# Designing a minibinder against an ArsR/SmtB family regulator

The starting design is a 69-residue minibinder with three helices, the first two of which lie against the target. That target is a metalloregulator of the ArsR/SmtB transcription factor family from Hymenobacter, and the sequence used may be one domain of it. All structures and outcomes here are computed predictions rather than measurements, so real binding may differ.

Target sequence: MDALLAAKSASALSDRYRLNIVLALSQQESMPFADVQQLTGLSQPCVSHHLKILTDSGLVRTRKCGRCLSLTLNREAMGQFASFLVNLR

Starting binder sequence: QQEEEEEARQLFALAFEIAREILRERGEDESRESVARLAAEIAEEIARRLGSRRLVELVRKEGRRWARQ

In silico complex, binder last:
């Protein structure tokens, strides 16, 4: 994992809302956008902002499901980031 | 406060799953103690980046609890 991608992943998980989104996704295969709004209590633009940061980091993927947006955790990217953190130490 | 404890449990559980896969891919020992030790390192670093001393303390407590089981 290169330094730019690692920095994006670290930044993505440096927020309580984004951490909670990732934790919720870790416990299920997918989650619709509406569930993220309920989980966080944030407005749609705020949720969209956080999701863009998570997707730009590669930790979360989005998929269109008709008119609905569905989210999944990229477990391979999470593992690569975790390995990077452990190797830094 | 109750939410922070649940957050720590969930973070450690995710880190444990990831740690097990890392050790498996490396062909290393997958004992509960070894996995829990690596998981603690992962969870602590994430908690540290959040800037939460409370969360760091809570994930360390989870790591000790998991290592004893």
């Amino acid at each position: 994992m290169d330094a730019l991608l690692a920095a994006k992943s670290a930044s993505a998980l440096s927020d309580r809302y984004r951490l909670n989104i990732v934790l919720a996704l870790s416990q299920q295969e997918s989650m619709p956008f509406a569930d993220v709004q309920q989980l966080t209590g944030l407005s749609q633009p705020c949720v969209s902002h956080h999701l863009k940061i998570l997707t730009d980091s590669g930790l979360v993927r989005t998929r269109k499901c008709g008119r609905c947006l569905s989210l999944t955790l990229n477990r391979e990217a999470m593992g690569q980031f975790a390995s990077f953190l452990v190797n830094l130490r | 406060q109750q939410e922070e404890e649940e957050e720590a449990r969930q973070l450690f559980a995710l880190a444990f799953e990831i740690a097990r896969e890392i050790l498996r891919e490396r062909g290393e020992d997958e004992s509960r103690e070894s996995v829990a030790r690596l998981a603690a390192e992962i969870a602590e670093e994430i908690a540290r980046r959040l800037g939460s001393r409370r969360l760091v303390e809570l994930v360390r407590k989870e790591g000790r609890r998991w290592a004893r089981q």

On the binder's first helix, Glu7 and Glu17 form salt bridges with target Arg16 and Arg75, respectively. Binder Gln10, Leu11, Leu14 and Ile18 cover target Leu23, Ser26, Gln27 and Met78. The second helix runs across target Val86, Ala82 and Leu85, bringing binder Leu50 against target Ser14, Asp15 and Leu19. Each variant below carries substitutions in the binder and is compared with the baseline, the best design up to that point.

1. What happens with p.Glu7Asp + p.Leu14Ile + p.Leu50Phe? The variant is far inferior by the score. It shortens the acid that reaches target Arg16, moves a side-chain branch beside target Ser26 and puts an aromatic ring at the target's Ser14–Asp15 loop. Any of these could disturb the fit, but the binder cannot be placed reliably enough to tell which.

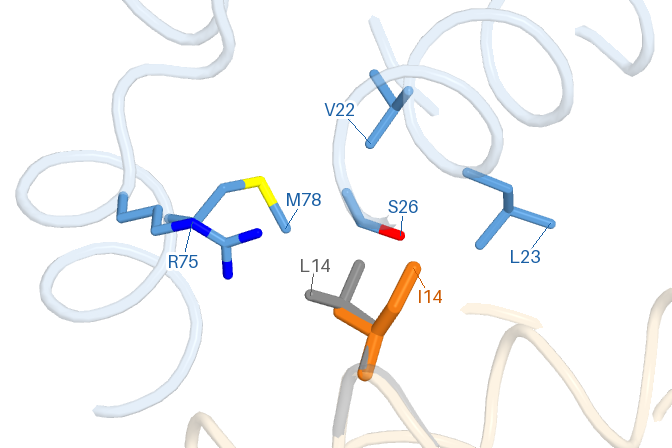
In this view of p.Leu14Ile, overlaid on the earlier pose, the old side chain is gray, the new one orange, and target Val22, Leu23, Ser26, Arg75 and Met78 blue. Throughout, dashed lines are the polar contacts of just the one model drawn; some don't hold up in repeat predictions, and the text doesn't count them.

2. How does p.Gln10Leu + p.Ile18Met + p.Arg32Lys fare? The modelled interface improves greatly, and this becomes the baseline. Where Gln10 met target Leu23 and Gln27, Leu10 rests on target Arg16 and Leu19. Met18 keeps target Met78 and also reaches Ala82, while binder Ile46 gains target Leu85. Position 32 has no lasting contact in either form. Better nonpolar packing is a plausible cause, though no substitution can be credited alone.

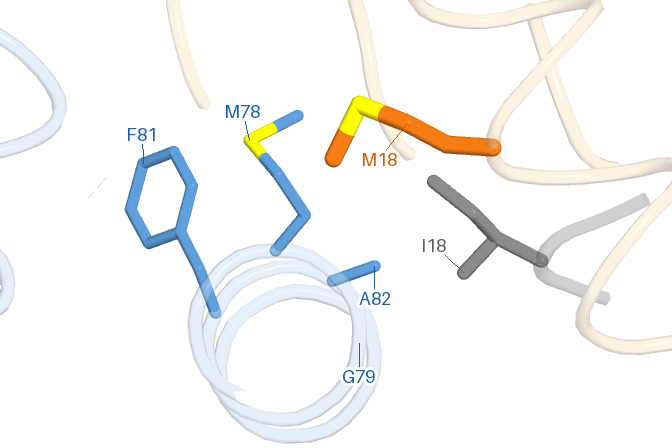
The p.Ile18Met substitution is shown with target Met78, Gly79, Phe81 and Ala82.

3. What does p.Leu11Trp do? The modelled interface deteriorates sharply. Tryptophan retains the leucine's contact with target Leu19 and adds target Leu13. Elsewhere, binder Arg49 gains target Leu88, while binder Leu50 loses target Ser14. The bulky ring may force the helices to sit differently, a reminder that an added contact need not mean a better fit.

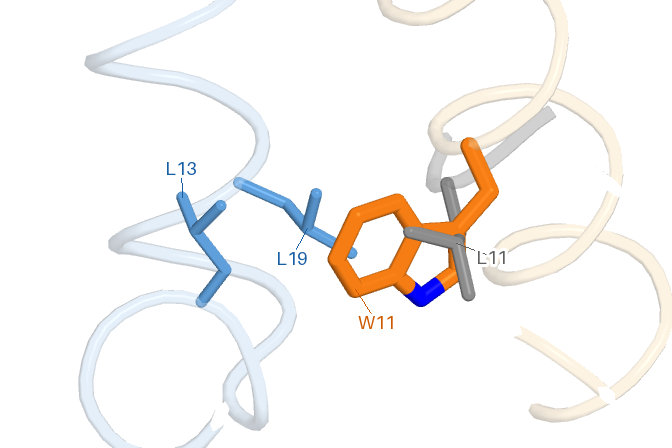
Target Leu13 and Leu19 appear beside p.Leu11Trp.

4. How does p.Glu17Gln compare? It is inferior by the score. Both side chains only graze target Leu23, Ser26 and Gln27, so the contacts do not explain the result. The lost negative charge may matter, since binder Glu17 pairs with target Arg75 in the starting design, although that bridge is not seen in this baseline.

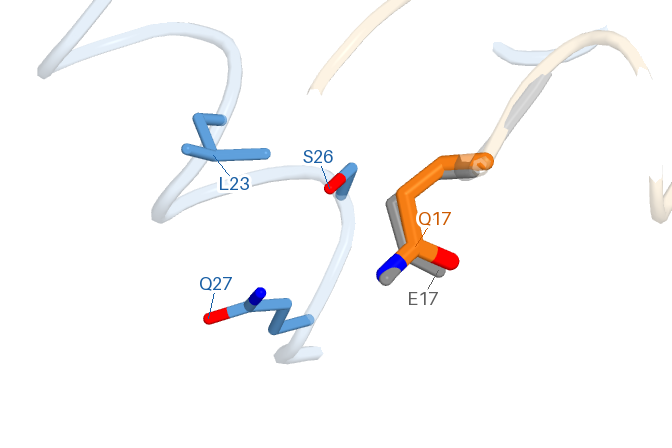
The p.Glu17Gln site is drawn with target Leu23, Ser26 and Gln27.

5. What follows from p.Leu50Asn? The variant is far superior by the score and is carried forward. Leucine lay against target Ala10 and Ser14. Asparagine stays against Ser14 and makes a hydrogen bond to the backbone of Ala10. This lone substitution suggests that a compact polar side chain suits the place where the target's helix gives way to a loop and backbone groups are within reach.

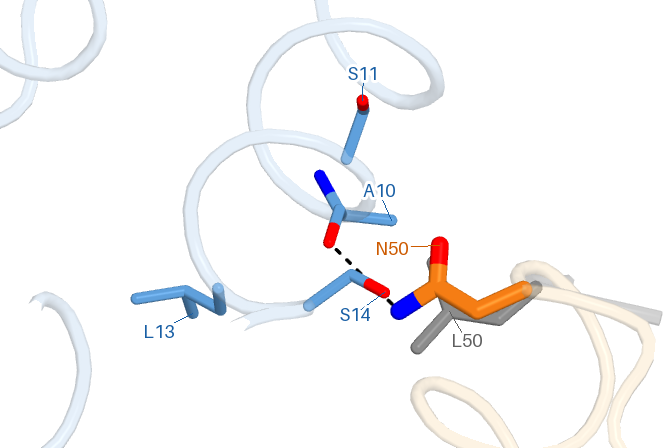
Target Ala10, Ser11, Leu13 and Ser14 are shown around p.Leu50Asn.

6. What is the effect of p.Ile42Arg + p.Ile46Lys + p.Asn50Lys? The modelled interface deteriorates severely, and no dependable arrangement of the complex emerges. In the baseline, Ile42 covers target Val86, Ile46 sits among target Leu13, Phe81 and Leu85, and Asn50 bonds to the target backbone. Burying positive charges on that largely nonpolar surface is probably costly, though their separate effects are unknown.

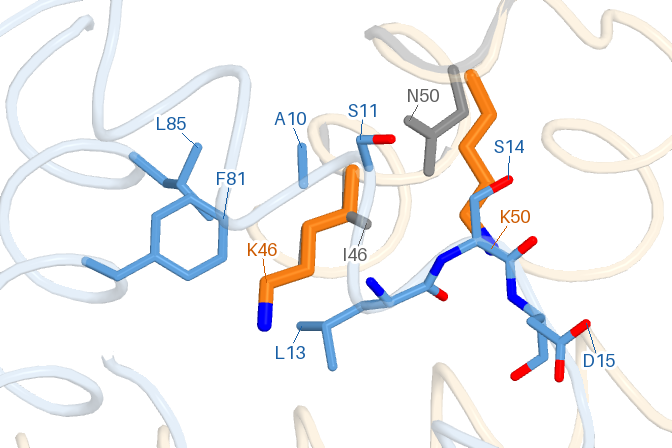
Here p.Ile46Lys + p.Asn50Lys is overlaid on the earlier pose, with target residues including Ala10, Leu13, Ser14, Phe81 and Leu85.

7. Where does p.Glu7Arg + p.Leu38Tyr + p.Glu41Ala stand? It is about level by the score, so the baseline stays. Glu7 only skimmed the target's loop, whereas Arg7 hydrogen-bonds to the backbone of target Ser14 and leans on target Arg16. Tyr38 covers target Val86 as leucine did, and Ala41 gives up a faint contact with target Arg89. These positions seem tolerant, unless opposing effects cancel.

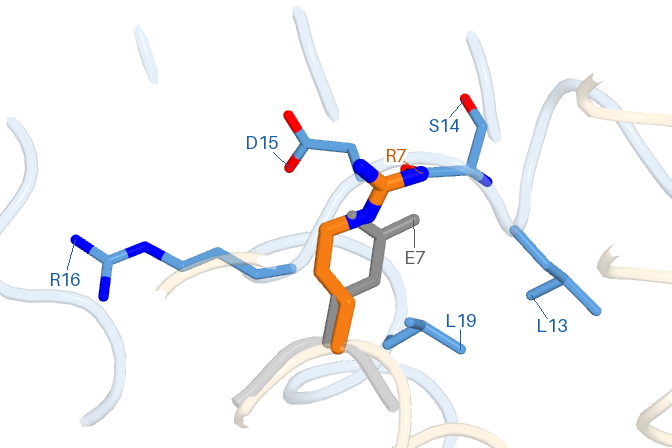
The p.Glu7Arg substitution appears with target Leu13, Ser14, Asp15, Arg16 and Leu19.

8. What comes of p.Val59Leu? The modelled interface is essentially no better or worse, and the substitution is not kept. This third-helix position makes no persistent target contact with either side chain. Elsewhere, binder Ile46 gains target Ala10, binder Arg49 gains target Phe84, and binder Asn50 bonds to the backbone of target Ser11, all without a clear benefit.

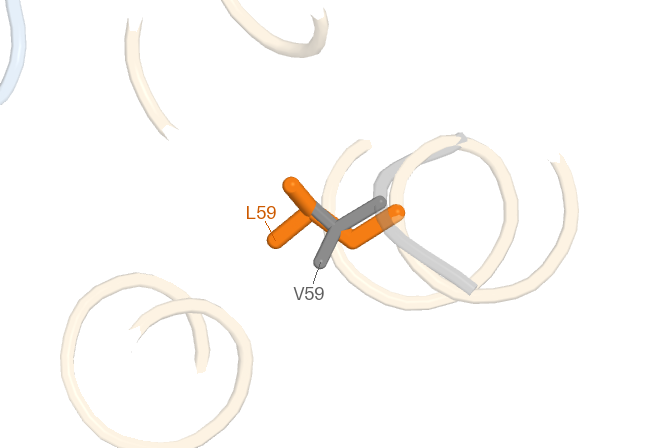
The p.Val59Leu site is shown with no target residue near enough to draw.

9. How does the design respond to p.Arg26Ala? It becomes far inferior by the score. Arg26, on the binder's first helix, only brushes target Val86 and Asn87, and alanine has no stable contact. So faint a contact does not account for so large a drop.

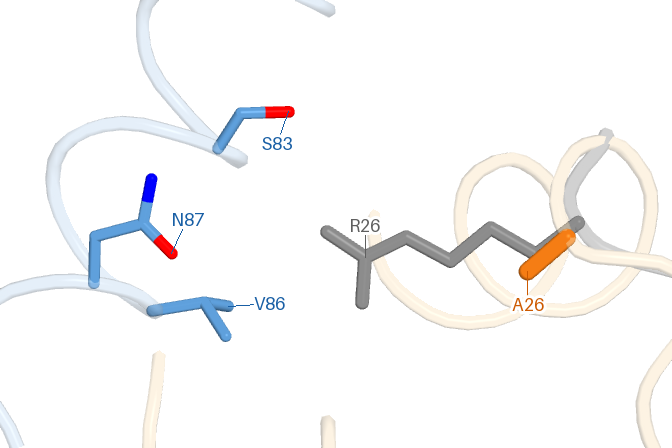
Target Ser83, Val86 and Asn87 are drawn near p.Arg26Ala.

10. What results from p.Glu3Asp + p.Leu10Gln + p.Ile46Met? The modelled interface deteriorates markedly. The shorter Asp3 loses the salt bridge to target Arg16. Gln10 also leaves Arg16, lying along target Leu19, Asn20 and Leu23 with a hydrogen bond to Asn20. Met46 keeps the isoleucine's partners, but binder Asn50 loses its bond to target Ala10. The losses at Arg16 and Ala10 may together outweigh the new bond.

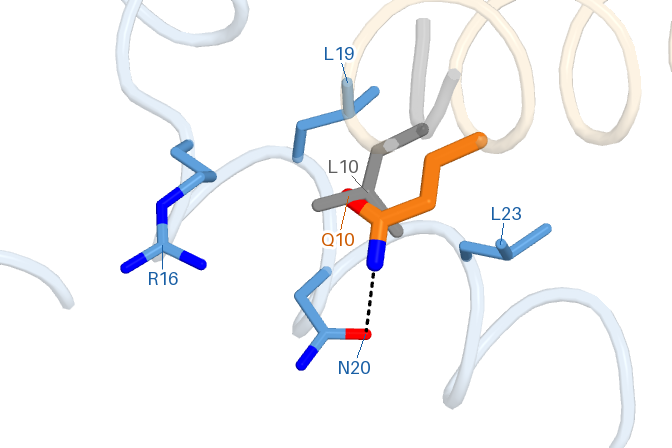
The p.Leu10Gln substitution is pictured with target Arg16, Leu19, Asn20 and Leu23.

11. What about p.Leu10Gln + p.Lys32Arg + p.Asn50Leu? Restoring these starting residues is inferior by the score. The binder shifts: Gln10 returns to target Leu23 and Gln27, and Leu50 lies on target Ser14, Asp15 and Arg16 without the backbone bond. Binder Glu7 takes over the Arg16 salt bridge from Glu3, binder Leu11 loses target Leu19, and position 32 still has no regular partner. Positions 10 and 50 therefore probably help set how the binder sits.

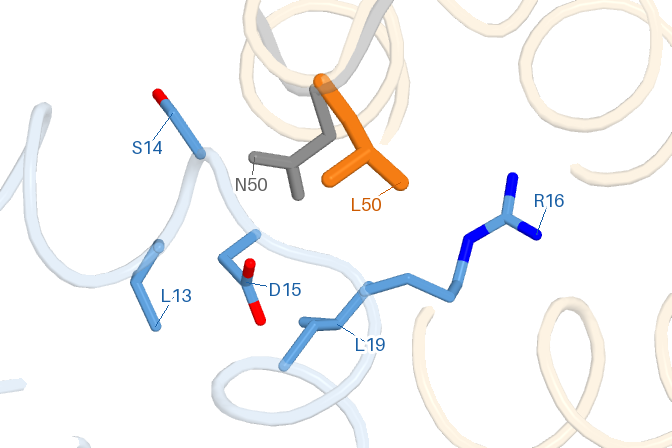
With the old binder overlaid on the new pose, p.Asn50Leu is shown beside target Leu13, Ser14, Asp15, Arg16 and Leu19.

12. How does p.Phe16Val + p.Glu21Met + p.Ile22Val turn out? The modelled interface improves, giving a new baseline. Met21 reaches target Met78, where glutamate had no lasting contact. Val22 keeps the isoleucine's place on target Ala82, and position 16 remains out of steady contact. Binder Glu17 settles on target Ser26 and binder Arg26 hydrogen-bonds to target Asn87, while binder Leu14 loses Met78. Nonpolar cover from Met21 is a reasonable explanation, but its effect is not isolated.

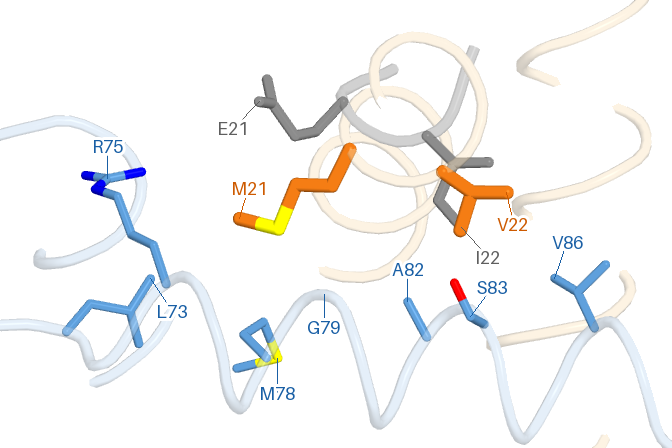
The p.Glu21Met + p.Ile22Val pair appears with target residues including Arg75, Met78, Ala82 and Val86.

13. What does p.Glu7Lys + p.Glu41Phe + p.Asn50Asp bring? It roughly ties by the score and is not adopted. Lys7 turns glancing contacts into packing on target Ser14, Arg16 and Leu19, with a bond to the Ser14 backbone. Phe41 keeps target Arg89 and adds Val86 and Leu88, while Asp50 loosens from Ser14. Binder Arg26 bonds to target Ser83 but nears the positive charge of Arg89. Gains and losses may balance.

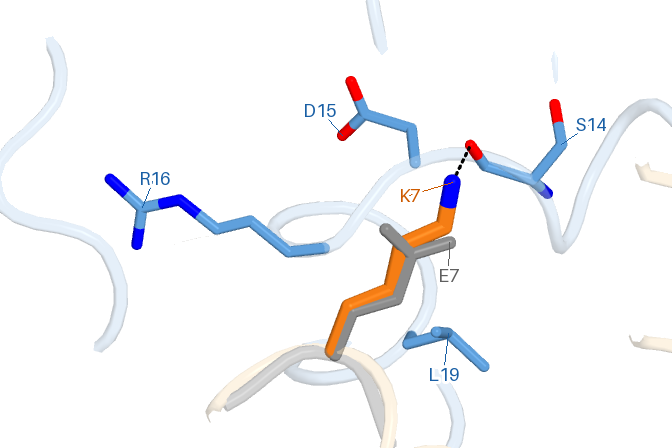
Target Ser14, Asp15, Arg16 and Leu19 accompany p.Glu7Lys.

14. Where does p.Glu3Asp + p.Ile42Val + p.Arg49Gln land? The modelled interface holds about steady, and the baseline is retained. This time Asp3 preserves the salt bridge to target Arg16, so the shorter acid need not break it. Val42 draws back from target Val86, Gln49 keeps the arginine's contact with target Ala10, and binder Asn50 bonds to the backbone of target Ser11. Modest trimming appears tolerable here.

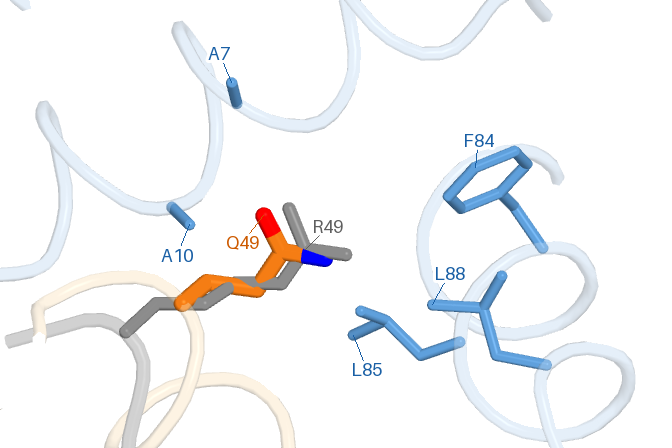
The p.Arg49Gln site is shown with target Ala7, Ala10, Phe84, Leu85 and Leu88.

15. What happens with p.Arg26Gln? The variant is about equal by the score, and arginine stays. Glutamine loses the hydrogen bond to target Asn87 and finds no replacement, so that bond looks dispensable. Beside the alanine result on an earlier baseline, this hints that a longer polar side chain matters here for reasons the contacts do not reveal.

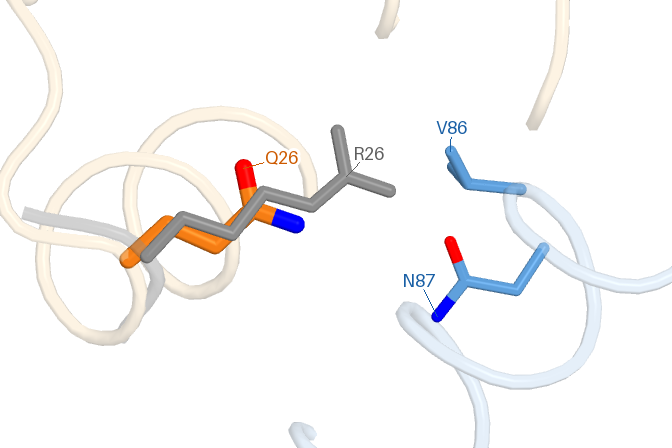
Target Val86 and Asn87 are pictured with p.Arg26Gln.

16. How does p.Leu14Glu + p.Met18Arg + p.Glu45Pro fare? It is far inferior by the score, and the binder's placement becomes uncertain. Charges replace Leu14, which lay on target Leu13, Val22 and Leu23, and Met18, which lay on target Met78, Phe81 and Ala82. Proline replaces a glutamate resting on target Leu85 and Leu88 and may distort the second helix. Each is a plausible source of harm.

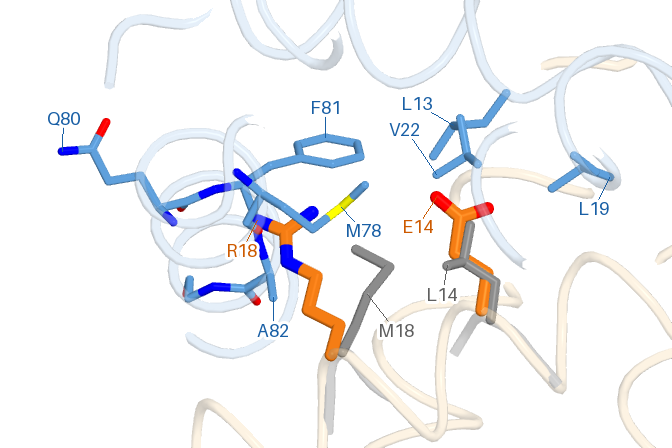
Overlaid on the earlier pose, p.Leu14Glu + p.Met18Arg is drawn with target residues including Leu13, Val22, Met78, Phe81 and Ala82.

17. What is the effect of p.Leu14Glu + p.Met21Ala + p.Glu45Leu? The modelled interface deteriorates steeply, leaving no trustworthy placement. Glu14 again brings a charge to a nonpolar patch, Ala21 removes the side chain that reached target Met78, and Leu45 replaces the acid beside target Leu85 and Leu88. The recurrence without proline casts suspicion on Glu14, although it is not tested alone.

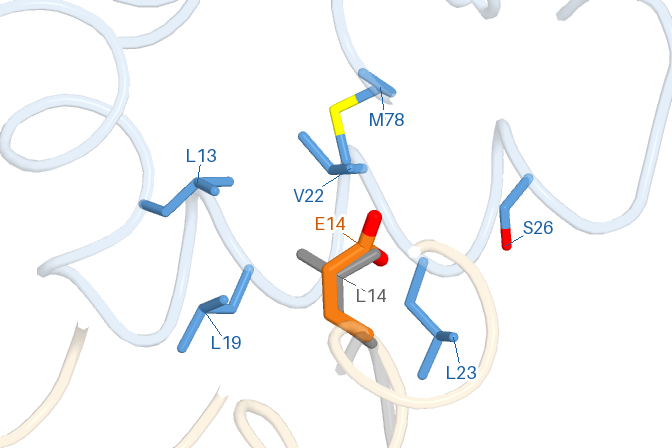
The p.Leu14Glu substitution appears with target Leu13, Leu19, Val22, Leu23, Ser26 and Met78.

18. How does p.Leu14Phe + p.Met21Tyr + p.Ile42Arg compare? By the score it is greatly inferior, with the complex too uncertain to assign new contacts. Rigid rings replace the leucine against target Leu13, Val22 and Leu23 and the methionine against target Met78, while a charge replaces the isoleucine on target Val86. Crowding, charge burial or both could be responsible.

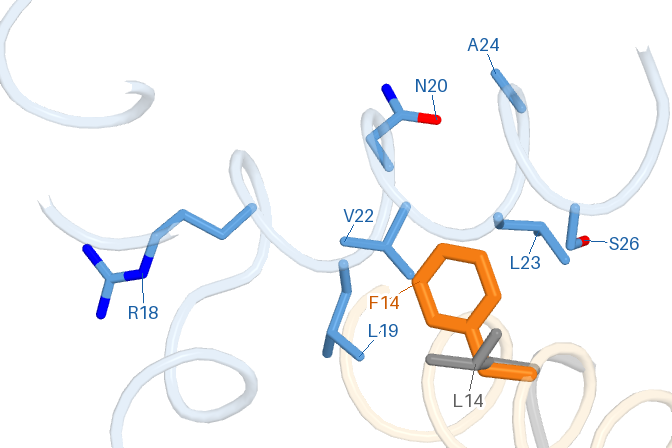
The earlier pose is overlaid with p.Leu14Phe, near target residues including Leu19, Val22, Leu23 and Ser26.

19. What follows from p.Gln1Ser + p.Glu7Gln + p.Asp29Pro? The variant is comparable by the score, and the baseline stands. Binder positions 1 and 29 lie in loops, without sustained target contact before or after. Gln7 exchanges the glutamate's light touch for packing on target Arg16 and a bond to the backbone of target Ser14. As in the variants with arginine or lysine here, that bond comes with no clear gain.

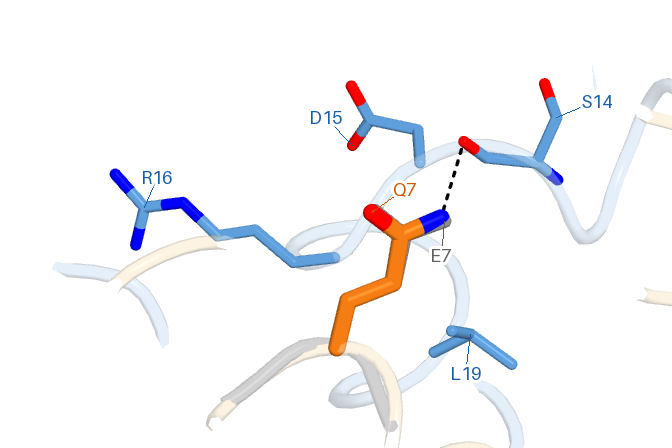
Target Ser14, Asp15, Arg16 and Leu19 are drawn around p.Glu7Gln.

The best design overall is variant 12, with this sequence: QQEEEEEARLLFALAVEMARMVLRERGEDESKESVARLAAEIAEEIARRNGSRRLVELVRKEGRRWARQ

It carries p.Gln10Leu + p.Phe16Val + p.Ile18Met + p.Glu21Met + p.Ile22Val + p.Arg32Lys + p.Leu50Asn. It is far superior to the starting design by the score, and its interface is predicted with confidence.

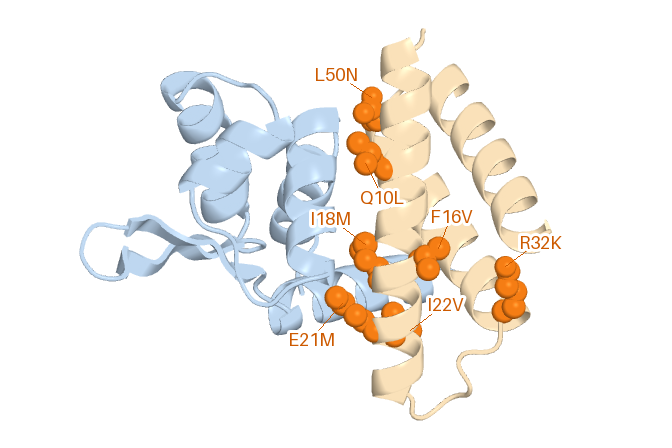
The whole final complex shows the target in pale blue and the binder in pale orange, with side chains that differ from the start as orange spheres.

Against this target, the predictions favor a nonpolar face spread over two helices. On the first, binder Leu10, Leu11 and Leu14 cover the patch around target Leu13, Leu19, Val22 and Leu23, while binder Met18, Met21 and Val22 cover target Met78, Phe81 and Ala82. On the second, binder Ile46 meets target Leu13, Phe81 and Leu85, and nonpolar residues at binder positions 38 and 42 meet target Val86.

Around that face, they favor a compact polar residue at binder position 50, where asparagine gives the clearest single gain. They also favor keeping an acid at position 3 for target Arg16, glutamate at 17, and arginine or glutamine at 26. Binder positions 7 and 41 appear to accept varied chemistry. The predictions argue against tryptophan at 11, glutamine at 17, alanine at 26 and leucine at 50. On the less direct evidence of combined substitutions, they also argue against charges at 14, 18, 42 and 46, aromatic rings at 14, 21 and 50, and proline within the second helix.